Mutating a minibinder against a DUF302 domain-containing protein

The starting design is a 63-residue minibinder that sets two helices and their neighbouring loops against a largely helical face of a DUF302 domain-containing protein from Campylobacterales. All structures and outcomes here are computed, not measured, so real binding may differ.

Target: MKKTTFMDKYPVFSLTIDKSECKYETMQEVVEDLKAKIDAHPIAKFIALFDHYAHTKNINGEIAPEILDAKNIVFCFGAAIPNSKILAVRPRSIGLCETKDQFIVDFLEAPKEELHVLMETWAKSLAKA

Starting binder: SDWDASFQRRLLRLAREVARDPGANGMTVDAARSHLETLRKAAVDNGADRLAEALREVIRGLP

Modelled complex:
Amino acid sequence: MKKTTFMDKYPVFSLTIDKSECKYETMQEVVEDLKAKIDAHPIAKFIALFDHYAHTKNINGEIAPEILDAKNIVFCFGAAIPNSKILAVRPRSIGLCETKDQFIVDFLEAPKEELHVLMETWAKSLAKA
Amino acid sequence: SDWDASFQRRLLRLAREVARDPGANGMTVDAARSHLETLRKAAVDNGADRLAEALREVIRGLP
Repeated sequence: MKKTTFMDKYPVFSLTIDKSECKYETMQEVVEDLKAKIDAHPIAKFIALFDHYAHTKNINGEIAPEILDAKNIVFCFGAAIPNSKILAVRPRSIGLCETKDQFIVDFLEAPKEELHVLMETWAKSLAKA
Repeated sequence: SDWDASFQRRLLRLAREVARDPGANGMTVDAARSHLETLRKAAVDNGADRLAEALREVIRGLP
């Protein structure tokens, strides 16, 4: 995945997958795969799918014309609440964007290396070998 | 695939940490075995055959 500094401060990891190189044909299948991977993890918890595209349409927000769909997978990872600050970095989001020819995966760097590498594993596993 | 050597080394190191002390990672031994087996299958599915073999050895080392 490509690491970028978004808006001069946010470490965003991004993966662009051409639809021809994706295991799946639809955004629904991509979401179902990632949800299944979260559900298979012993301490991860799927929370919600946020339909970001429908939300933005519903408030009459502007969507860039190349964006055909946008989802956020909201999930939590962790075995404990050691202090209140952990709540600022949990839950996590996996951003999913569809264009004509691509699926795009975006997320913030996770503070725990195990979680971060796991999220990269899930995203990278959407592409054909 | 985007499974480069640096990524595979990081994944294997973290898998070994989970196997060494599952409780420190919030897992039972059985949960750690299930998780590591999922990682091994993902490595196979993505053509990371050396990583898959190393993960098989990590799983064998669990009680």

The binder's first helix uses Phe7, Leu11 and Leu14 to cover the target helix around Val117. Alongside them, binder Arg10 forms salt bridges with target Glu113 and Glu120, and binder Arg13 also pairs with Glu113. Near the binder's N-terminus, Asp2 and Trp3 meet target Lys124, while its loop residue Met27 and second-helix residues Ala31 and His35 gather around target Pro42. Each mutant is made from the best design so far, the parent.

If I had to sum up the prediction for M27I in a word, it'd be worse. Binder Met27 rests on target Pro42, and with isoleucine there the binder cannot be placed reliably. A shorter side chain that branches near the backbone may lack the necessary reach.

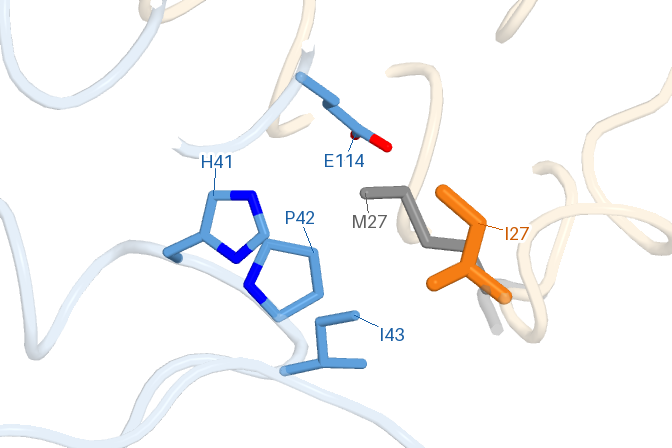
M27I near target His41, Pro42, Ile43 and Glu114, with the old side chain gray, the new one orange and target residues blue. The close-ups each come from a single predicted structure, whose polar contacts are dashed; the description keeps to bonds found in a majority of the models.

Compared with the parent, the W3I mutant is predicted to bind worse. The binder's tryptophan lies against target Thr121 and Lys124, while the mutant gives no trustworthy arrangement to inspect. My guess is that isoleucine substitutes poorly for a flat ring.

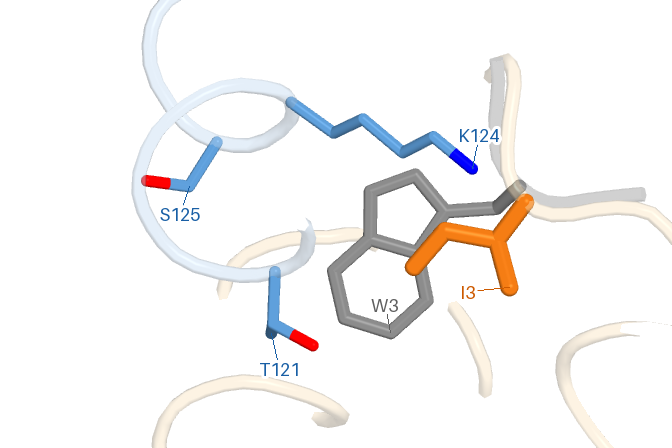
W3I beside target Thr121, Lys124 and Ser125.

Modelling D2L suggests better binding. Binder Asp2 has a salt bridge to target Lys124 and a hydrogen bond to the backbone of target Met1. Leucine gives these up, keeps the packing and backbone hydrogen bond to Lys124, and reaches target Leu15, though binder Trp3 slips off Lys124. Covering a hydrophobic side chain may be worth more than polar contacts that compete with water. D2L is carried forward.

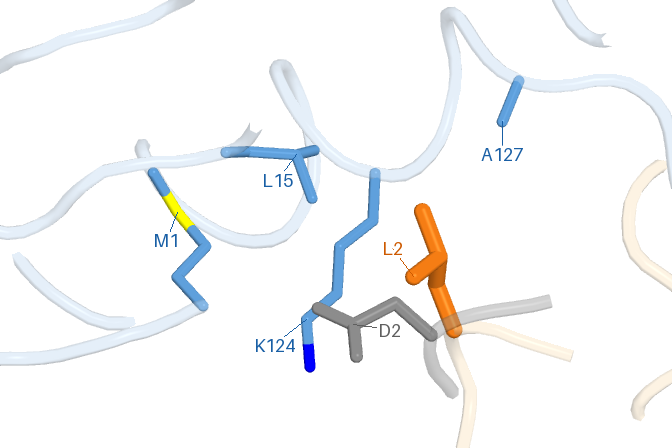
D2L with target Met1, Leu15, Lys124 and Ala127.

H35T is expected to weaken binding. His35, on the binder's second helix, leans on target Pro42, and the threonine mutant has no dependable docked structure. Threonine is probably too small to replace the ring against the proline.

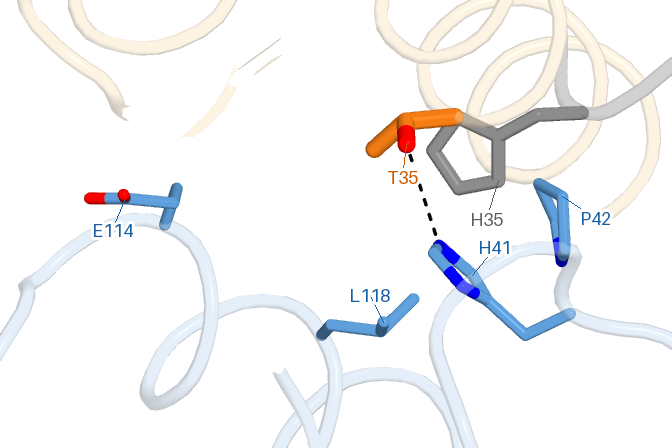
H35T near target His41, Pro42, Glu114 and Leu118.

With M27V in place, the target is predicted to be engaged worse than by the parent. As with isoleucine, replacing the methionine that touches target Pro42 leaves the binder's placement uncertain. Hydrophobicity alone seems insufficient here.

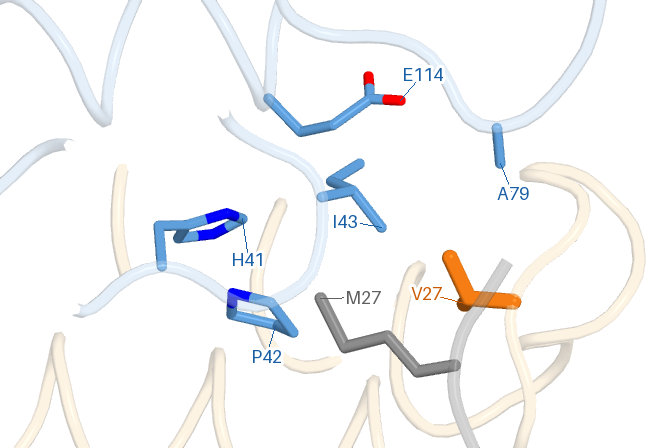
M27V among target His41, Pro42, Ile43, Ala79 and Glu114.

In a word, the prediction for N25F is better. Binder loop residue Asn25 only grazes target Ile43 and Glu114, whereas phenylalanine settles against Glu114, and binder Trp3 regains target Lys124. Glutamate has a nonpolar stem beneath its charge, which the ring plausibly covers. The parent is now D2L/N25F.

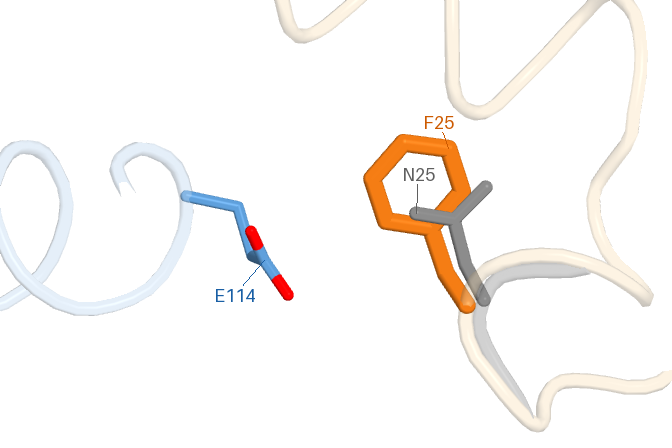
N25F beside target Glu114.

Set against that parent, R10A has poorer computed binding. The binder's first helix loses the Arg10 salt bridges to target Glu113 and Glu120, and alanine scarcely reaches target Val117, where arginine had been resting. Both charge and length probably contribute.

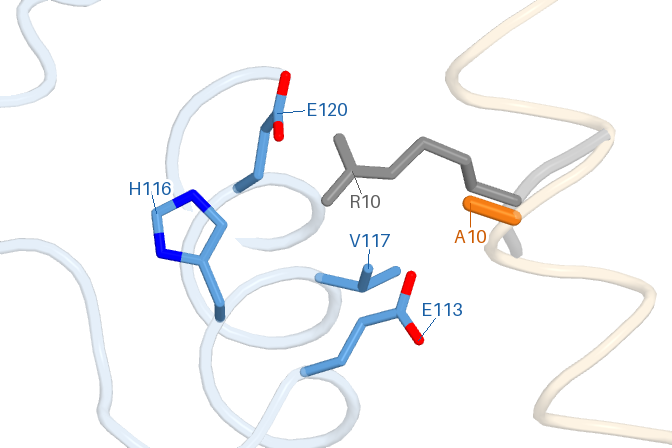
R10A with target Glu113, His116, Val117 and Glu120.

Modelling H35Q suggests far poorer binding. Glutamine contacts target His41 in place of Pro42. Elsewhere, binder Trp3, Leu14 and Met27 lose their packing against target Lys124, Glu113 and Ile43, respectively. Such scattered losses suggest that the histidine ring helps seat the whole binder.

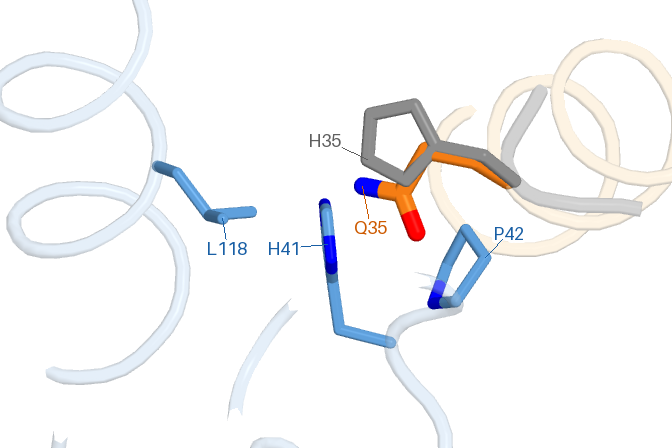
H35Q near target His41, Pro42 and Leu118.

G26L is expected to weaken binding. Binder Gly26 just brushes target Ile43 and Ala79. Leucine makes fuller contact with Ala79, but binder Met27 comes away from Ile43. The loop may need glycine's small size or backbone freedom to position its neighbour.

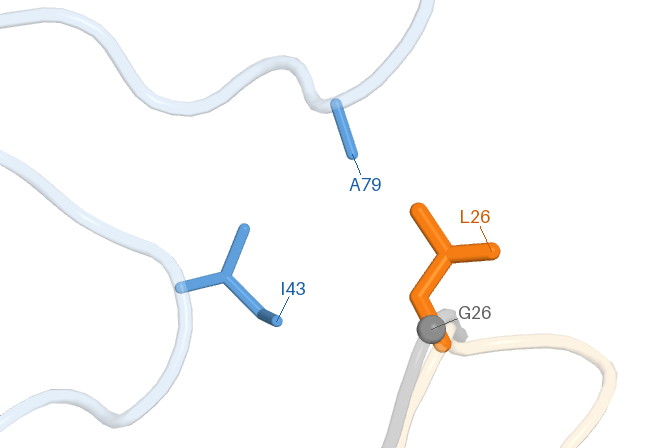
G26L beside target Ile43 and Ala79.

With W3H in place, the target is predicted to be engaged about as well as by the parent, which stays unchanged. Tryptophan's contacts with target Thr121 and Lys124 go, histidine finds no lasting partner, and binder Leu2 lets go of target Leu15 and Lys124. Meanwhile binder Arg10, Val18 and Ser34 gain packing against target Glu113, Glu114 and Pro42, respectively, which may offset the losses.

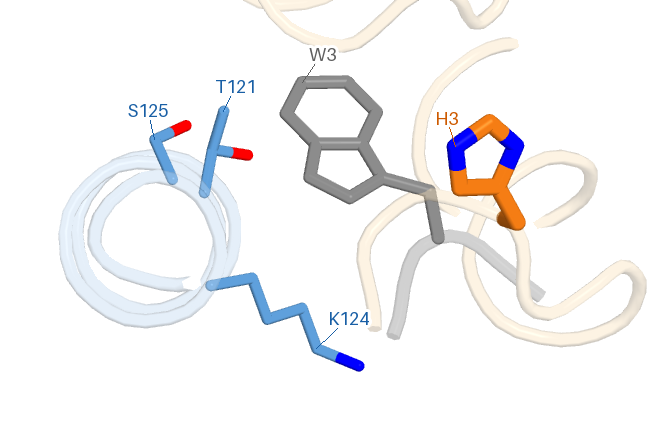
W3H with target Thr121, Lys124 and Ser125.

My short summary of the prediction for R10P is much worse. It removes the arginine that bridges target Glu113 and Glu120 and touches Val117, and no reliable complex emerges. Proline also lacks the backbone NH used in helical hydrogen bonding, so disruption of the binder's first helix could explain why it fares worse than alanine.

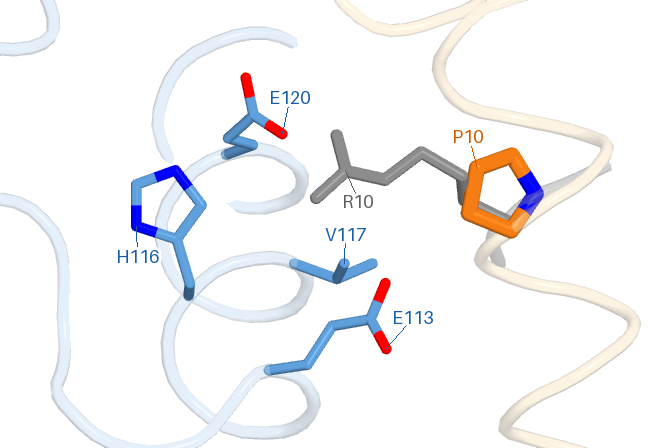
R10P laid onto the parent's pose, with target Glu113, His116, Val117 and Glu120.

The R13D mutant's computed binding is roughly equivalent to the parent's, and it is not kept. The salt bridge to target Glu113 disappears, and aspartate makes no consistent contact. Binder Ser34 takes over from Met27 and His35 at target Pro42, while His35 hydrogen-bonds to target His41 and touches target Leu118. Either the salt bridge is worth little or this rearrangement compensates.

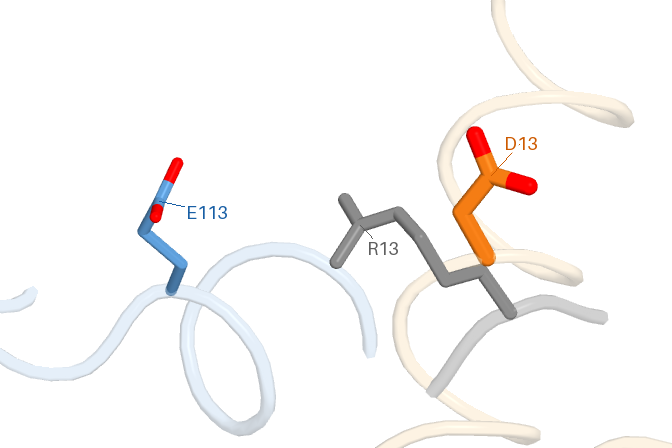
R13D beside target Glu113.

Modelling A42M points to better binding. Ala42, on the binder's second helix, has no regular contact with the target, but methionine extends to target Lys37, Thr121 and Trp122. A long, flexible, nonpolar side chain apparently fills space that alanine leaves empty. The parent becomes D2L/N25F/A42M.

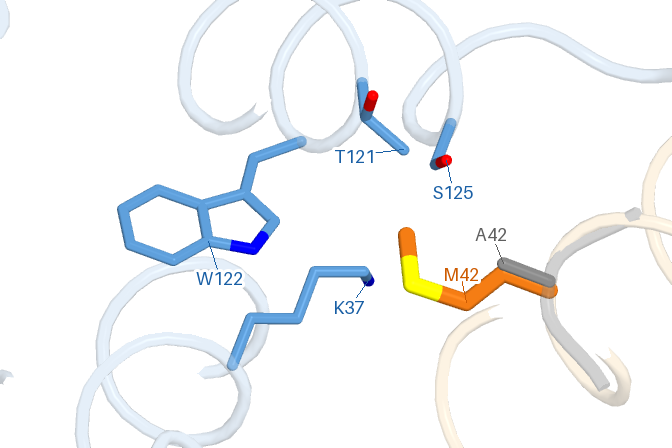
A42M among target Lys37, Thr121, Trp122 and Ser125.

F7L is expected to improve binding. Binder Phe7 touches target Glu120, Thr121 and Lys124, and leucine keeps only Glu120. The binder's N-terminus gains, however: its Ser1 meets target Ala129, its Trp3 hydrogen-bonds to target Ser125, and its Asp4 forms a salt bridge with target Lys124. In exchange, binder Leu2 loses its backbone hydrogen bond to Lys124, binder Arg10 its bridge to target Glu113, and binder Met42 its contact with Thr121. The smaller side chain may let the N-terminal loop settle more favorably. F7L joins the parent.

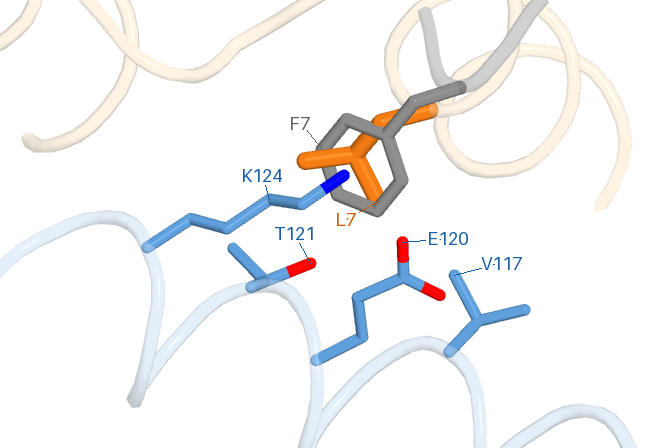
F7L with target Val117, Glu120, Thr121 and Lys124.

With W3K in place, predicted engagement is far worse than the parent's. Binder Trp3 now both covers target Thr121 and Lys124 and bonds to target Ser125, and the lysine mutant cannot be docked with any certainty. Losing the ring probably hurts, and a positive charge near Lys124 may add to the cost.

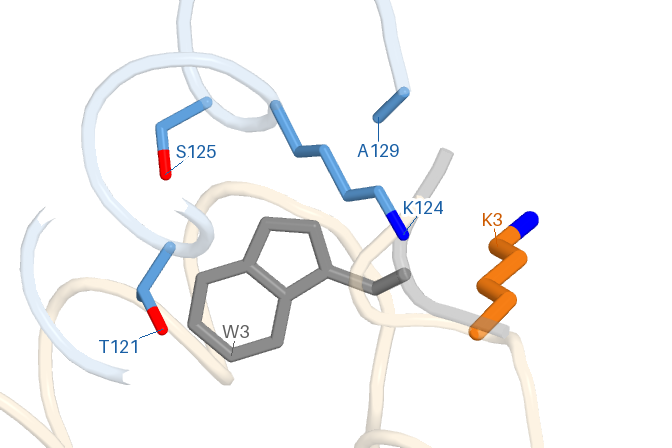
W3K overlaid on the parent's pose, near target Thr121, Lys124, Ser125 and Ala129.

Summed up briefly, W3T is predicted to be much worse. Its placement is unresolved, so there are no new contacts to read. Threonine can hydrogen-bond, but is probably too short to span target Thr121, Lys124 and Ser125 as tryptophan does.

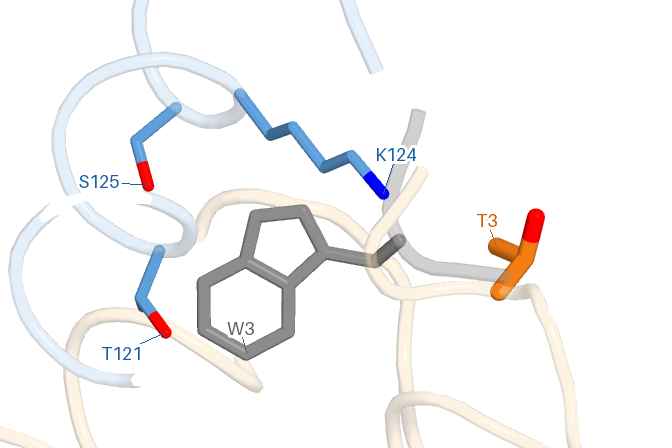
W3T laid onto the parent's pose, beside target Thr121, Lys124 and Ser125.

Weighed against the parent, M27K is predicted to bind worse. Lysine keeps methionine's contact with target Pro42 and adds a salt bridge to target Glu114. Binder His35 gains target Leu118, while binder Leu11 loses target Thr121. These contacts don't readily explain the result, though stripping water from the new charge could be costly.

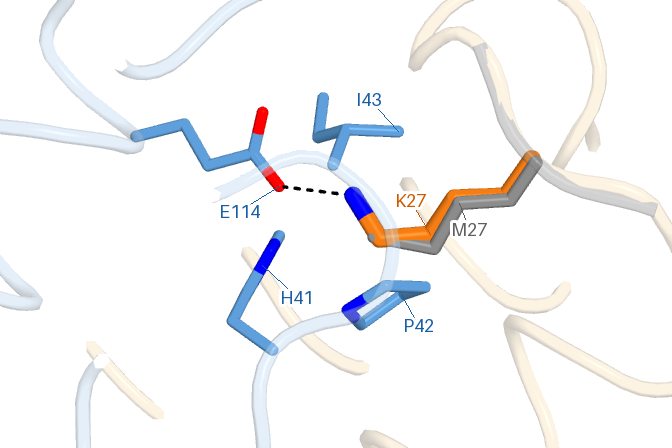
M27K near target His41, Pro42, Ile43 and Glu114.

Modelling W3Q suggests far poorer binding. Without tryptophan against target Thr121, Lys124 and Ser125, the binder has no convincing position. Glutamine offers a hydrogen-bond donor, but presumably cannot replace the broad, rigid indole surface.

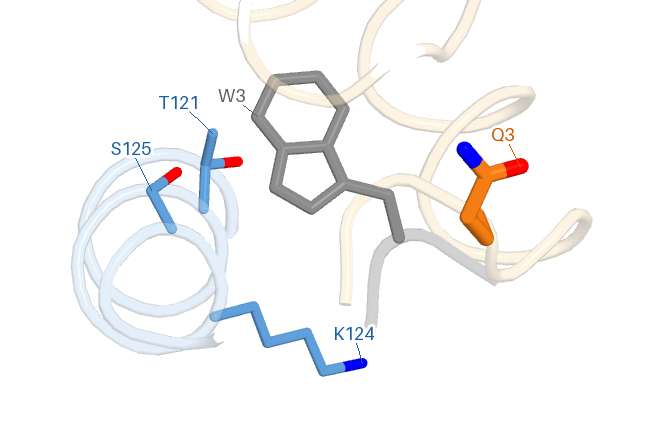
W3Q with target Thr121, Lys124 and Ser125.

The best design overall is D2L/F7L/N25F/A42M, with a confidently modelled interface and far better predicted binding than the start.

Final binder: SLWDASLQRRLLRLAREVARDPGAFGMTVDAARSHLETLRKMAVDNGADRLAEALREVIRGLP

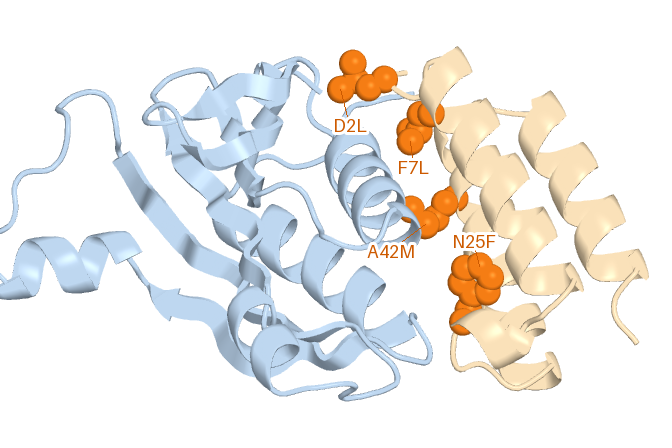
The final complex, with the target pale blue, the binder pale orange and side chains that differ from the start as orange spheres.

For this target, the predictions favor nonpolar cover along its helix from Glu113 to Ser125. On the binder, that means leucine at 2, tryptophan at 3, leucine over phenylalanine at 7, phenylalanine at 25, and a methionine at 42 that reaches target Lys37. Binder Leu11 and Leu14 also lie on this helix but go untested. Arginine is favored at binder position 10, facing target Glu120, while the charge at 13 looks negotiable. Around target Pro42 and Ile43, the binder does best with Gly26, Met27 and His35.

The predictions argue against alanine or proline at binder position 10, leucine's bulk at 26, branched or charged replacements at 27, and threonine or glutamine at 35. Every nonaromatic replacement tried for binder Trp3 fares worse, and histidine only breaks even, in a parent that lacks the hydrogen bond to target Ser125.